Side-chain replacements in a nanobody against a Devosia DUF3572 protein

The target was a DUF3572 domain-containing protein from Devosia, possibly just one domain of it.

Target sequence: MTFTSRFPEDEKKQKSTSHKQFAEAALGYLAAAPDELARFMAAAGYDPDQLRSAIDSNELDLALMDYFATNEPALLAMCSNMKLDVESFMAAWRRLNGAL

Starting nanobody sequence: QVQLVESGGGLVQAGDSLTLSCAASGRTDRTRSMGWFRQHPGKEREFVASIRLDDGTTYYADSVKGRFTISRDDVKNMVYLQMNSLKPEDTAVYYCAAARLWRNPRPEENYDYWGQGTQVTVSS

The predicted pose of the binder on its target:
């Protein structure tokens, strides 16, 4: 009757900024994917000067998260390329946007 | 659930200024941007201006650049459209709109919530 019970995540990484790590990875992916970068810029309304000015901003982080969370093929490609867990990305995004 | 209420519309003369206000209430903490659209008689709604609520970045339609200014008051949950040097072609119903996601601000389909509109009439 013994069940393998899971410990609470042993933790030194409990941080309220986990979406920032995903956003950084997403931006790194786009830097090497010019066609996807162009699609992101069009969808989020950035021209090159506005994107450059937004580097390191919370606004850009949120726009990156929103873009990939609402474009499943791009999300799957980015997560595959960057070795990210899709469910963890979506959980971080849901925290920013609230449960429906 | 975000409710938007516009005010400040009316009849003015060409060359006058007018300020529109949009009061937002409800779950406004989940809103990423707000903007103004207008609809001329018999035409589709067109983009006028928007502001991102995180950092205040603004966008304008070419037809209003230099004459209109969008701004915000985060404490009051208000967004304003200052309209200077008004022309008869600015006559329209003006709508406040809000978006939950950061997307291109120009297409109206990217906005989730809309006010009922306020009439601006500019006579020559």
């Amino acid at each position: 009757m013994t069940f393998t019970s899971r410990f609470p995540e042993d933790e030194k990484k409990q941080k309220s900024t986990s979406h920032k790590q995903f956003a950084e990875a997403a931006l790194g992916y786009l830097a090497a994917a010019p066609d996807e970068l162009a699609r992101f810029m069009a969808a989020a309304g950035y021209d090159p000067d506005q994107l450059r000015s937004a580097i390191d901003s919370n606004e850009l982080d949120l726009a990156l998260m929103d873009y990939f969370a609402t474009n499943e093929p791009a999300l799957l490609a980015m997560c595959s390329n960057m070795k990210l867990d899709v469910e963890s990305f979506m959980a971080a995004w849901r925290r920013l946007n609230g449960a429906l | 659930q975000v409710q938007l209420v516009e005010s400040g519309g009316g009849l003015v003369q060409a060359g006058d200024s007018l300020t529109l206000s949009c009061a937002a209430s409800g779950r406004t903490d989940r809103t990423r941007s707000m903007g103004w659209f207008r609809q001329h008689p018999g035409k589709e709604r067109e983009f006028v201006a928007s502001i991102r609520l995180d950092d205040g970045t603004t966008y304008y339609a070419d037809s209003v650049k230099g004459r209109f200014t969008i701004s915000r008051d985060d404490v009051k949950n208000m967004v304003y459209l200052q309209m200077n040097s008004l022309k008869p072609e600015d006559t329209a119903v003006y709508y406040c709109a809000a978006a939950r996601l950061w997307r291109n601000p120009r297409p109206e389909e990217n906005y989730d919530y809309w006010g009922q509109g306020t009439q601006v009439t500019v006579s020559s």

The site was largely helical, taking in target Ala42 to Tyr46, a stretch including the acidic Glu59 and Asp66, and Trp93 to Gly98. Numbering ran sequentially along each chain, without an antibody scheme. All structures and binding effects came from prediction, and none was measured. Every replacement was made in the nanobody, on the best design so far, called the template.

1. The mutant changed CDR3 leucine 101 to alanine. The leucine had packed against target Asp66. Predicted binding went down, and the mutant could not be placed reliably on the target. Alanine was probably too short to fill the leucine's space.

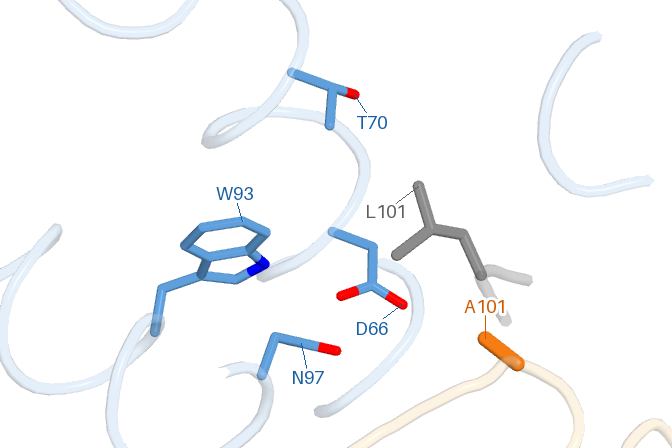
Leucine 101 to alanine near target Asp66, Trp93 and Asn97, with the old side chain gray, the new one orange and target residues blue. Only one of the repeated predictions is pictured each time, with dashes for its possible hydrogen bonds; the text goes by what most predictions agree on, which may be fewer bonds.

2. This mutant combined arginine 30 to glycine (CDR1), tyrosine 59 to tryptophan (CDR2) and asparagine 104 to glutamine (CDR3). Arg30 had hydrogen-bonded to the target's Asn97 backbone, Tyr59 had grazed the surface, and Asn104 had hydrogen-bonded to target Ala42 and Ala43. The binder was a weaker predicted hit than the template, with an uncertain pose. No single replacement could be blamed.

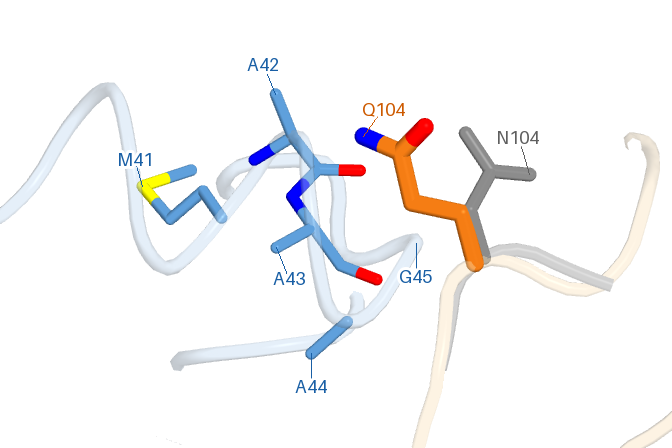
Asparagine 104 to glutamine, overlaid on the template's pose near target Ala42 to Gly45.

3. The replacements were tyrosine 59 to lysine and, in CDR3, arginine 100 to methionine and tryptophan 102 to isoleucine. The first two residues had made only glancing contacts, while Trp102 had lain against target Leu62 and Ala63. The mutant was logged as likely looser in the prediction. No dependable pose emerged to separate the three effects.

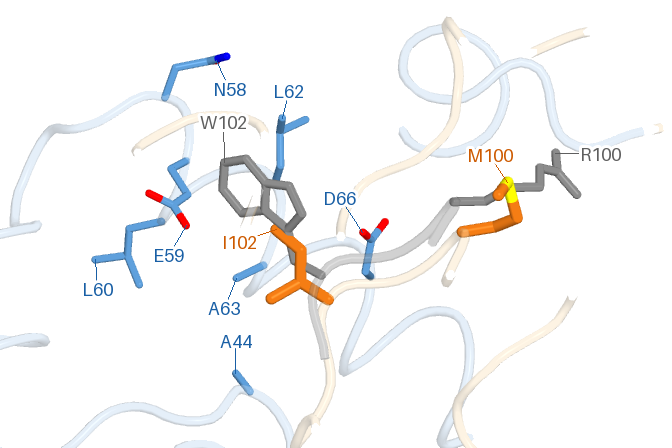
Tryptophan 102 to isoleucine and arginine 100 to methionine near target Glu59, Leu62, Ala63 and Asp66.

4. The sole replacement was arginine 30 to serine, at the residue that had leaned on target Asn97 and bonded to its backbone. Computed binding fell, and the placement became unclear. Serine presumably lacked the reach to maintain this contact.

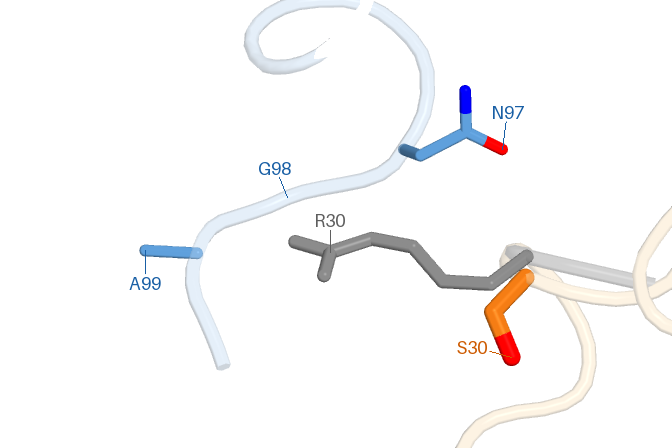
Arginine 30 to serine, overlaid on the template's pose near target Asn97 and Gly98.

5. The mutant carried arginine 32 to lysine (CDR1), arginine 52 to tyrosine (CDR2) and leucine 101 to alanine. The arginines had formed salt bridges with target Asp66 and Glu59, respectively, and Leu101 had also touched Asp66. It was a weaker predicted hit, without a settled pose. Ala101 had already been unfavorable alone, so this said little about either arginine.

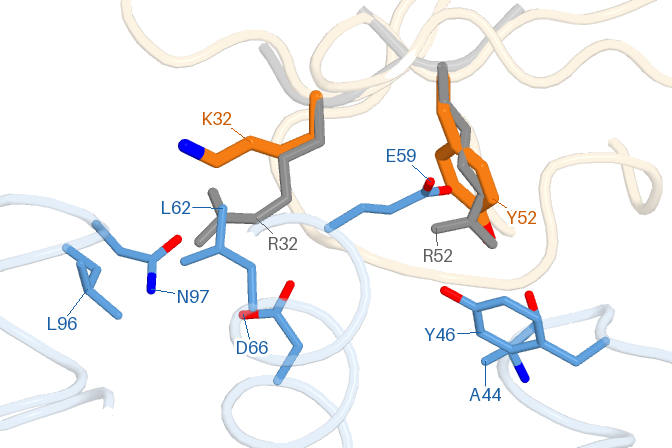
Arginine 52 to tyrosine and arginine 32 to lysine, overlaid on the template's pose near target Glu59 and Asp66.

6. Next came arginine 32 to aspartate, leucine 101 to lysine and CDR3 proline 105 to asparagine. Arg32 and Leu101 had both met target Asp66, while Pro105 had no lasting contact. The prediction marked this mutant as likely looser and could not position it securely. Repulsion between the new aspartate and target Asp66 was one possible contributor.

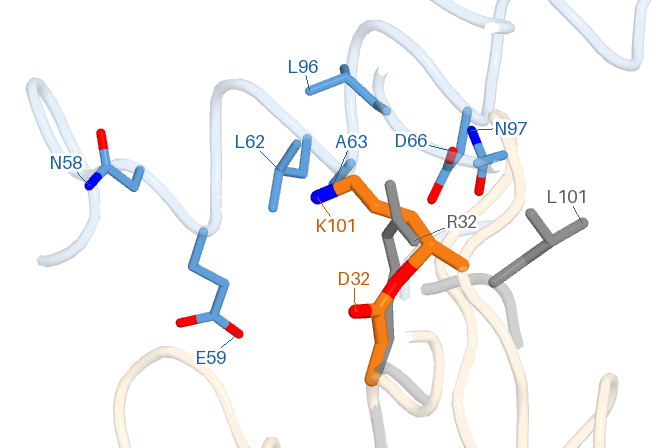
Arginine 32 to aspartate and leucine 101 to lysine, overlaid on the template's pose near target Leu62, Asp66 and Asn97.

7. This mutant joined arginine 32 to phenylalanine, tyrosine 59 to histidine and leucine 101 to lysine. Arg32 and Leu101 had contacted target Asp66, and Tyr59 had skimmed target Gly45, Gln50 and Glu59. Modelled binding went down, with no trustworthy pose. Placing lysine near an acid had evidently not been enough, though its own effect was not isolated.

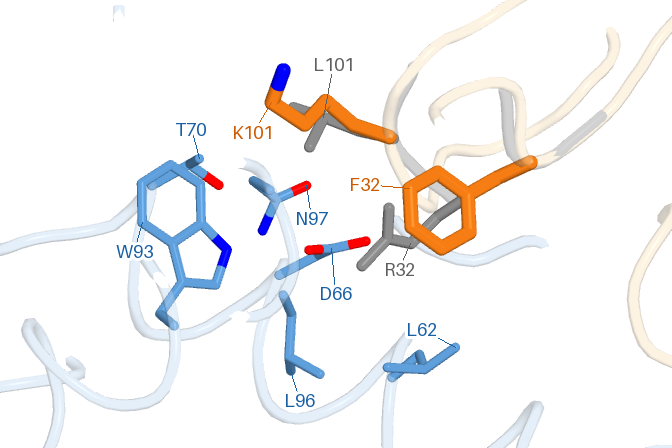
Arginine 32 to phenylalanine and leucine 101 to lysine, overlaid on the template's pose near target Asp66, Trp93 and Asn97.

8. The replacements were arginine 30 to tyrosine and serine 33 to alanine in CDR1, and aspartate 55 to leucine in CDR2. Arg30 had bonded to target Asn97, Ser33 had no stable contact, and Asp55 had sat near the like charge of target Glu59. The binder was a far stronger predicted hit and became the template.

The pose shifted. Tyr30 lay against target Leu96, Asn97 and Gly98, and Ala33 stayed off the interface. Leu55 packed against target Ala54, Ser57 and Glu59, with a backbone hydrogen bond to the last. Nanobody Arg32 lost its salt bridge to target Asp66 but bonded to the target's Leu96 backbone, as Arg100 did to that of Asn97. Broader packing and relief of charge repulsion plausibly helped, but the credit belonged to the set.

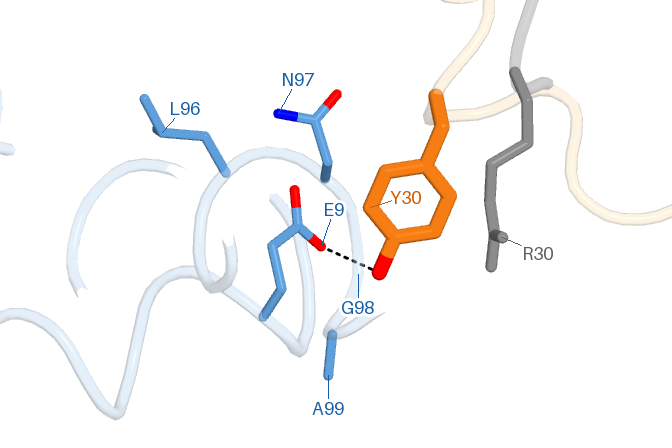
Arginine 30 to tyrosine near target Leu96, Asn97 and Gly98.

9. The mutant changed CDR2 aspartate 54 to tyrosine. The aspartate had hydrogen-bonded to the backbone of target Glu59, close to its negative charge. Predicted binding was logged as likely on par with the template, which was kept. Tyr54 touched target Phe7 and bonded to Asn58, but nanobody Arg52 and Leu55 lost some contacts. Gains and losses apparently cancelled.

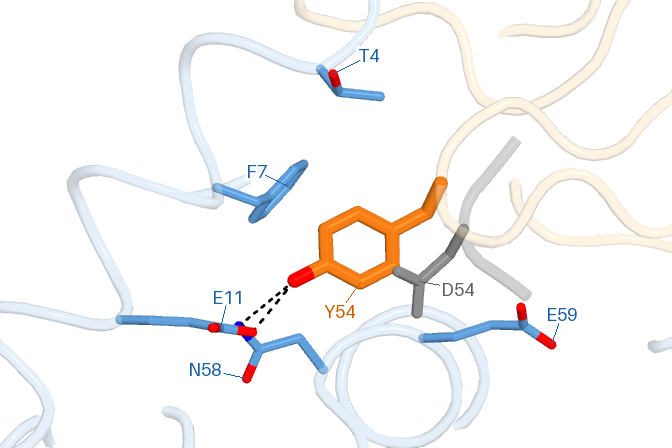
Aspartate 54 to tyrosine near target Phe7, Asn58 and Glu59.

10. The replacement was CDR3 arginine 103 to lysine. In this template the arginine had only brushed target Ala43, Ala44 and Thr70. Predicted binding went up, and Lys103 was carried forward. The lysine touched the same residues just as lightly, while nanobody Arg32, Arg52 and Tyr59 gained packing against target Phe7, Tyr46 and Gln50, respectively. The benefit may have been indirect, with a slimmer cation letting the loops settle.

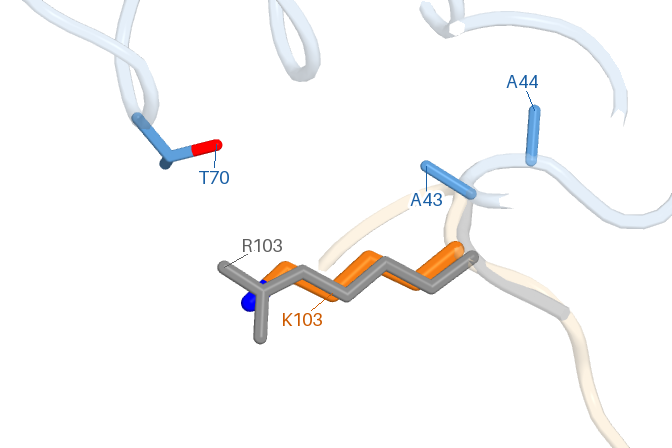
Arginine 103 to lysine near target Ala43, Ala44 and Thr70.

11. Three CDR3 replacements came together: leucine 101 to tyrosine, tryptophan 102 to leucine and lysine 103 to glutamate. Leu101 had touched target Asp66, Trp102 had spanned target Ser5, Glu59, Leu62, Ala63 and Asp66, and Lys103 had made light contact. The binder was a far weaker predicted hit, with no credible placement. Extra bulk at 101 or a negative charge near this acidic face could have contributed.

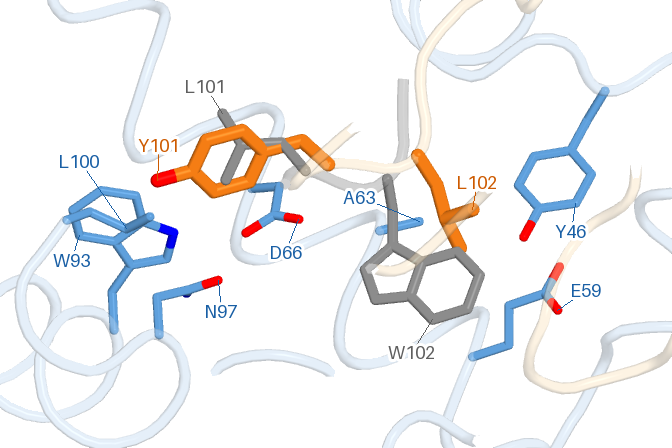
Tryptophan 102 to leucine and leucine 101 to tyrosine, overlaid on the template's pose near target Glu59, Ala63, Asp66 and Trp93.

12. This mutant altered CDR2 with leucine 53 to methionine, aspartate 54 to threonine and leucine 55 to glutamine. Leu53 had met target Phe3 and Ser5, Asp54 had met target Glu59, and Leu55 had covered target Ala54, Ser57 and Glu59. Computed binding came out as likely on par, and the template stayed. Met53 had no persistent contact, and Thr54 and Gln55 packed only against target Glu59. This stretch seemed tolerant, although new CDR1 contacts may have compensated.

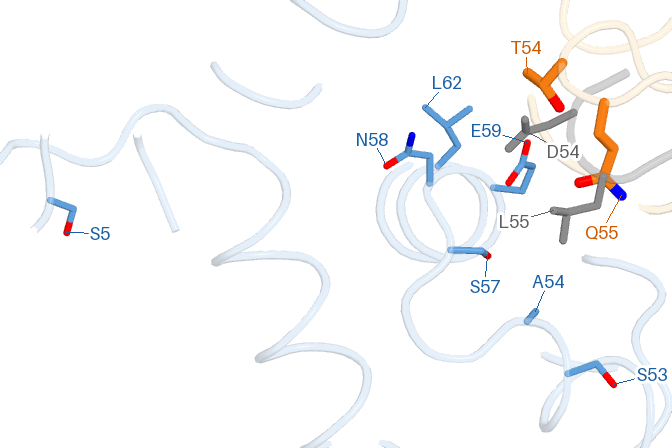
Aspartate 54 to threonine and leucine 55 to glutamine near target Ser57, Asn58 and Glu59.

13. The replacement was tryptophan 102 to leucine, alone. The tryptophan had covered target Ser5, Glu59, Leu62, Ala63 and Asp66. Modelled binding rose, and this mutant became the template. Leu102 kept the packing against target Glu59, Leu62 and Ala63 and the backbone hydrogen bond to Asp66, while nanobody Arg32 gained contact with target Leu62. The patch apparently did not need tryptophan's large double ring. The result also pointed to Tyr101, Glu103 or the combination as the problem in mutant 11.

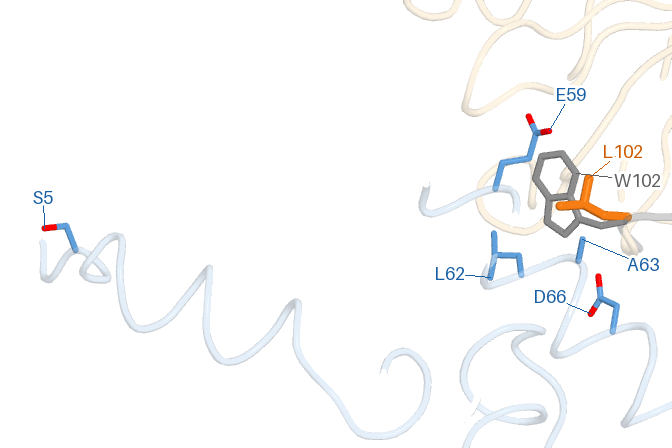
Tryptophan 102 to leucine near target Glu59, Leu62, Ala63 and Asp66.

14. The mutant changed CDR3 proline 107 to leucine, at a position with no regular target contact. It was a comparable predicted hit and was not adopted. The leucine also stayed clear of the target, which probably explained the tolerance, although nanobody Asn104 lost its bond to target Ala42.

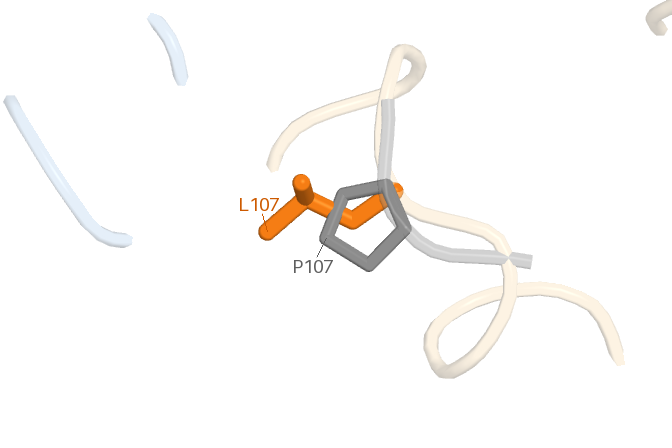
Proline 107 to leucine, with no target residue close enough to draw.

15. The replacement was leucine 101 to isoleucine, at the residue resting on target Asp66. The prediction rated the mutant as likely far looser. Isoleucine still packed against Asp66, so the contacts did not explain the drop. Together with the alanine result, it suggested a need for leucine's particular shape, since isoleucine has the same size but branches nearer the backbone.

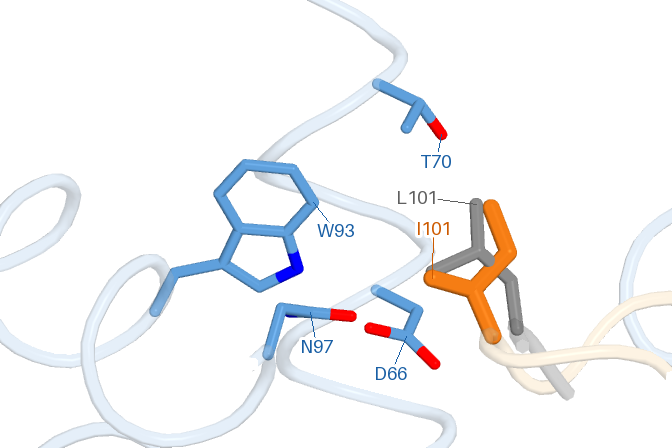
Leucine 101 to isoleucine near target Asp66, Thr70, Trp93 and Asn97.

16. This mutant combined tyrosine 30 to arginine, CDR2 glycine 56 to lysine and leucine 101 to phenylalanine. Tyr30 had covered target Leu96 to Gly98, Gly56 had no consistent contact, and Leu101 had touched target Asp66. Predicted binding dropped sharply. Arg30 engaged only target Asn97, Lys56 found no partner, and Phe101 reached target Trp93 and Asn97 as well as Asp66. Narrower packing at 30 or crowding at 101 may have outweighed the added contacts.

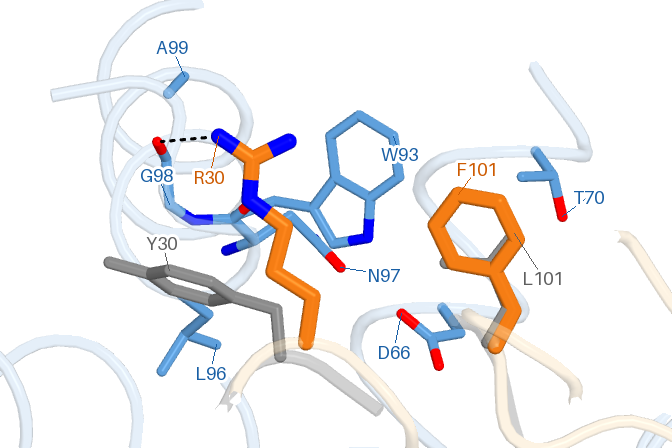
Tyrosine 30 to arginine and leucine 101 to phenylalanine near target Asp66, Trp93, Leu96 and Asn97.

17. The replacement was arginine 52 to asparagine. The arginine had formed a salt bridge with target Glu59 and hydrogen bonds to target Tyr46 and the Ala44 backbone. The binder was a far weaker predicted hit. Asn52 scarcely reached Glu59, and the pose moved. Nanobody Arg32 regained its salt bridge to target Asp66 without rescuing the mutant. Arginine's length and charge at 52 probably anchored the nanobody across two parts of the site.

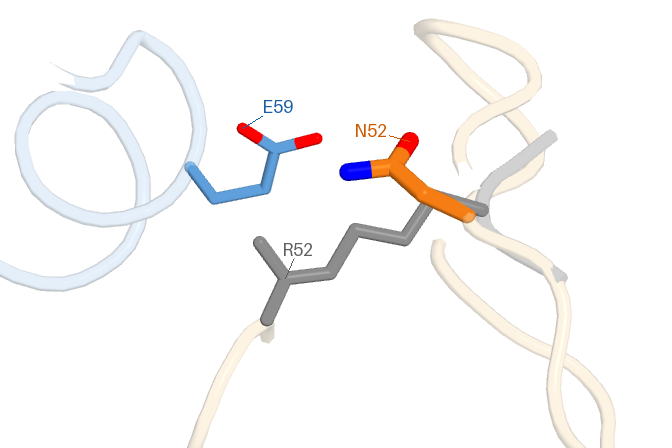
Arginine 52 to asparagine near target Glu59, with the old binder overlaid on the new pose.

18. The mutant changed CDR3 alanine 99 to glycine. The alanine had made no sustained target contact. It was logged as likely looser in the prediction. Glycine made no contact either, and nanobody Tyr30 even gained one with target Phe7, so the interface offered no explanation. Greater flexibility at the base of CDR3 was a possible cause.

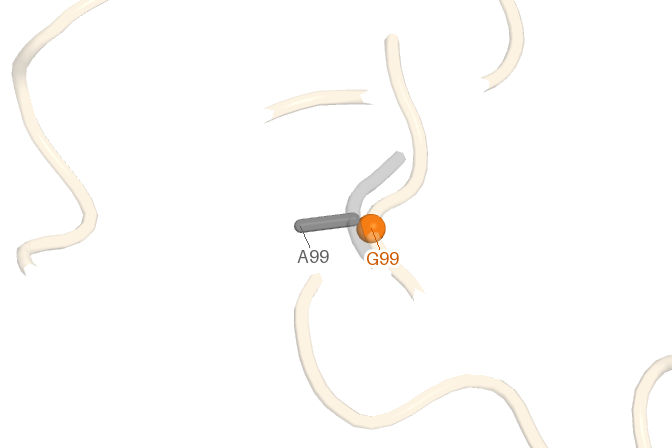
Alanine 99 to glycine, with no target residue close enough to draw.

19. The replacement was leucine 102 to tyrosine. The leucine had packed against target Glu59, Leu62 and Ala63, with a backbone hydrogen bond to Asp66. Computed binding stayed about level, and the template was retained. Tyrosine reproduced those contacts, suggesting that a single ring fitted about as well as leucine.

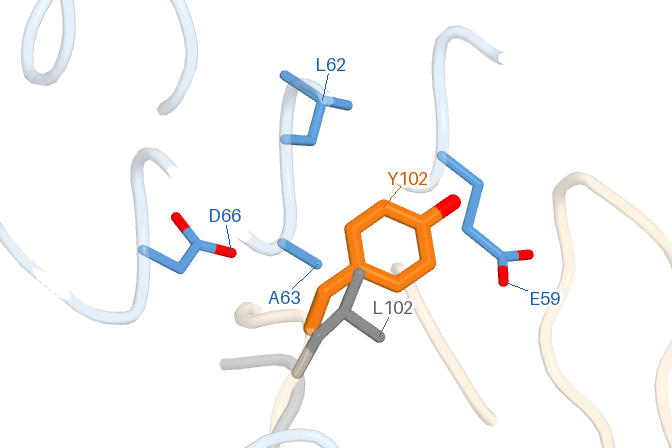
Leucine 102 to tyrosine near target Glu59, Leu62, Ala63 and Asp66.

The best design overall was mutant 13, carrying Tyr30, Ala33, Leu55, Leu102 and Lys103. Its predicted binding was far better than that of the starting nanobody, and its interface was modelled with confidence.

Final sequence: QVQLVESGGGLVQAGDSLTLSCAASGRTDYTRAMGWFRQHPGKEREFVASIRLDLGTTYYADSVKGRFTISRDDVKNMVYLQMNSLKPEDTAVYYCAAARLLKNPRPEENYDYWGQGTQVTVSS

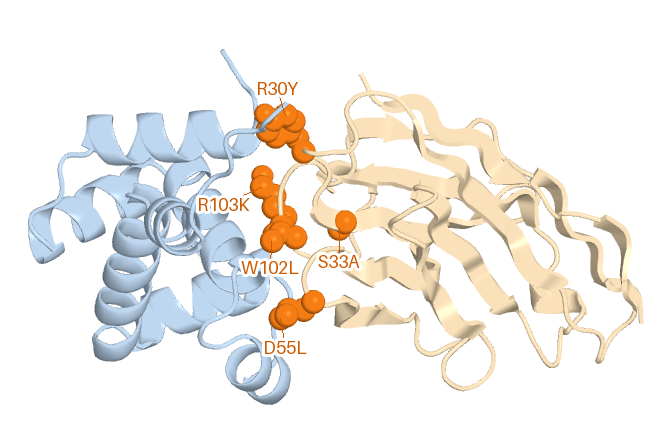
The whole final complex, with the target pale blue, the nanobody pale orange and side chains differing from the start as orange spheres.

The predictions favored a long, positive arginine at nanobody position 52, linking target Glu59 with Ala44 and Tyr46. In CDR3 they favored leucine at 101 against target Asp66, leucine or tyrosine at 102 on the target's Leu62 and Ala63 patch, and lysine over arginine at 103, beside target Thr70. Tyr30 against target Leu96 to Gly98 and an uncharged Leu55 beside target Glu59 were favored as part of a set with Ala33. Nanobody Arg32, Arg100 and Asn104 supplied hydrogen bonds to the target backbone, though none was tested alone.

The predictions disfavored alanine or isoleucine at nanobody position 101, asparagine at 52, serine at 30 and glycine at 99, while positions 53 to 55 and 107 tolerated the later replacements. Neither extra contacts nor a salt bridge to target Asp66 guaranteed better predicted binding, and side-chain fit seemed to matter more.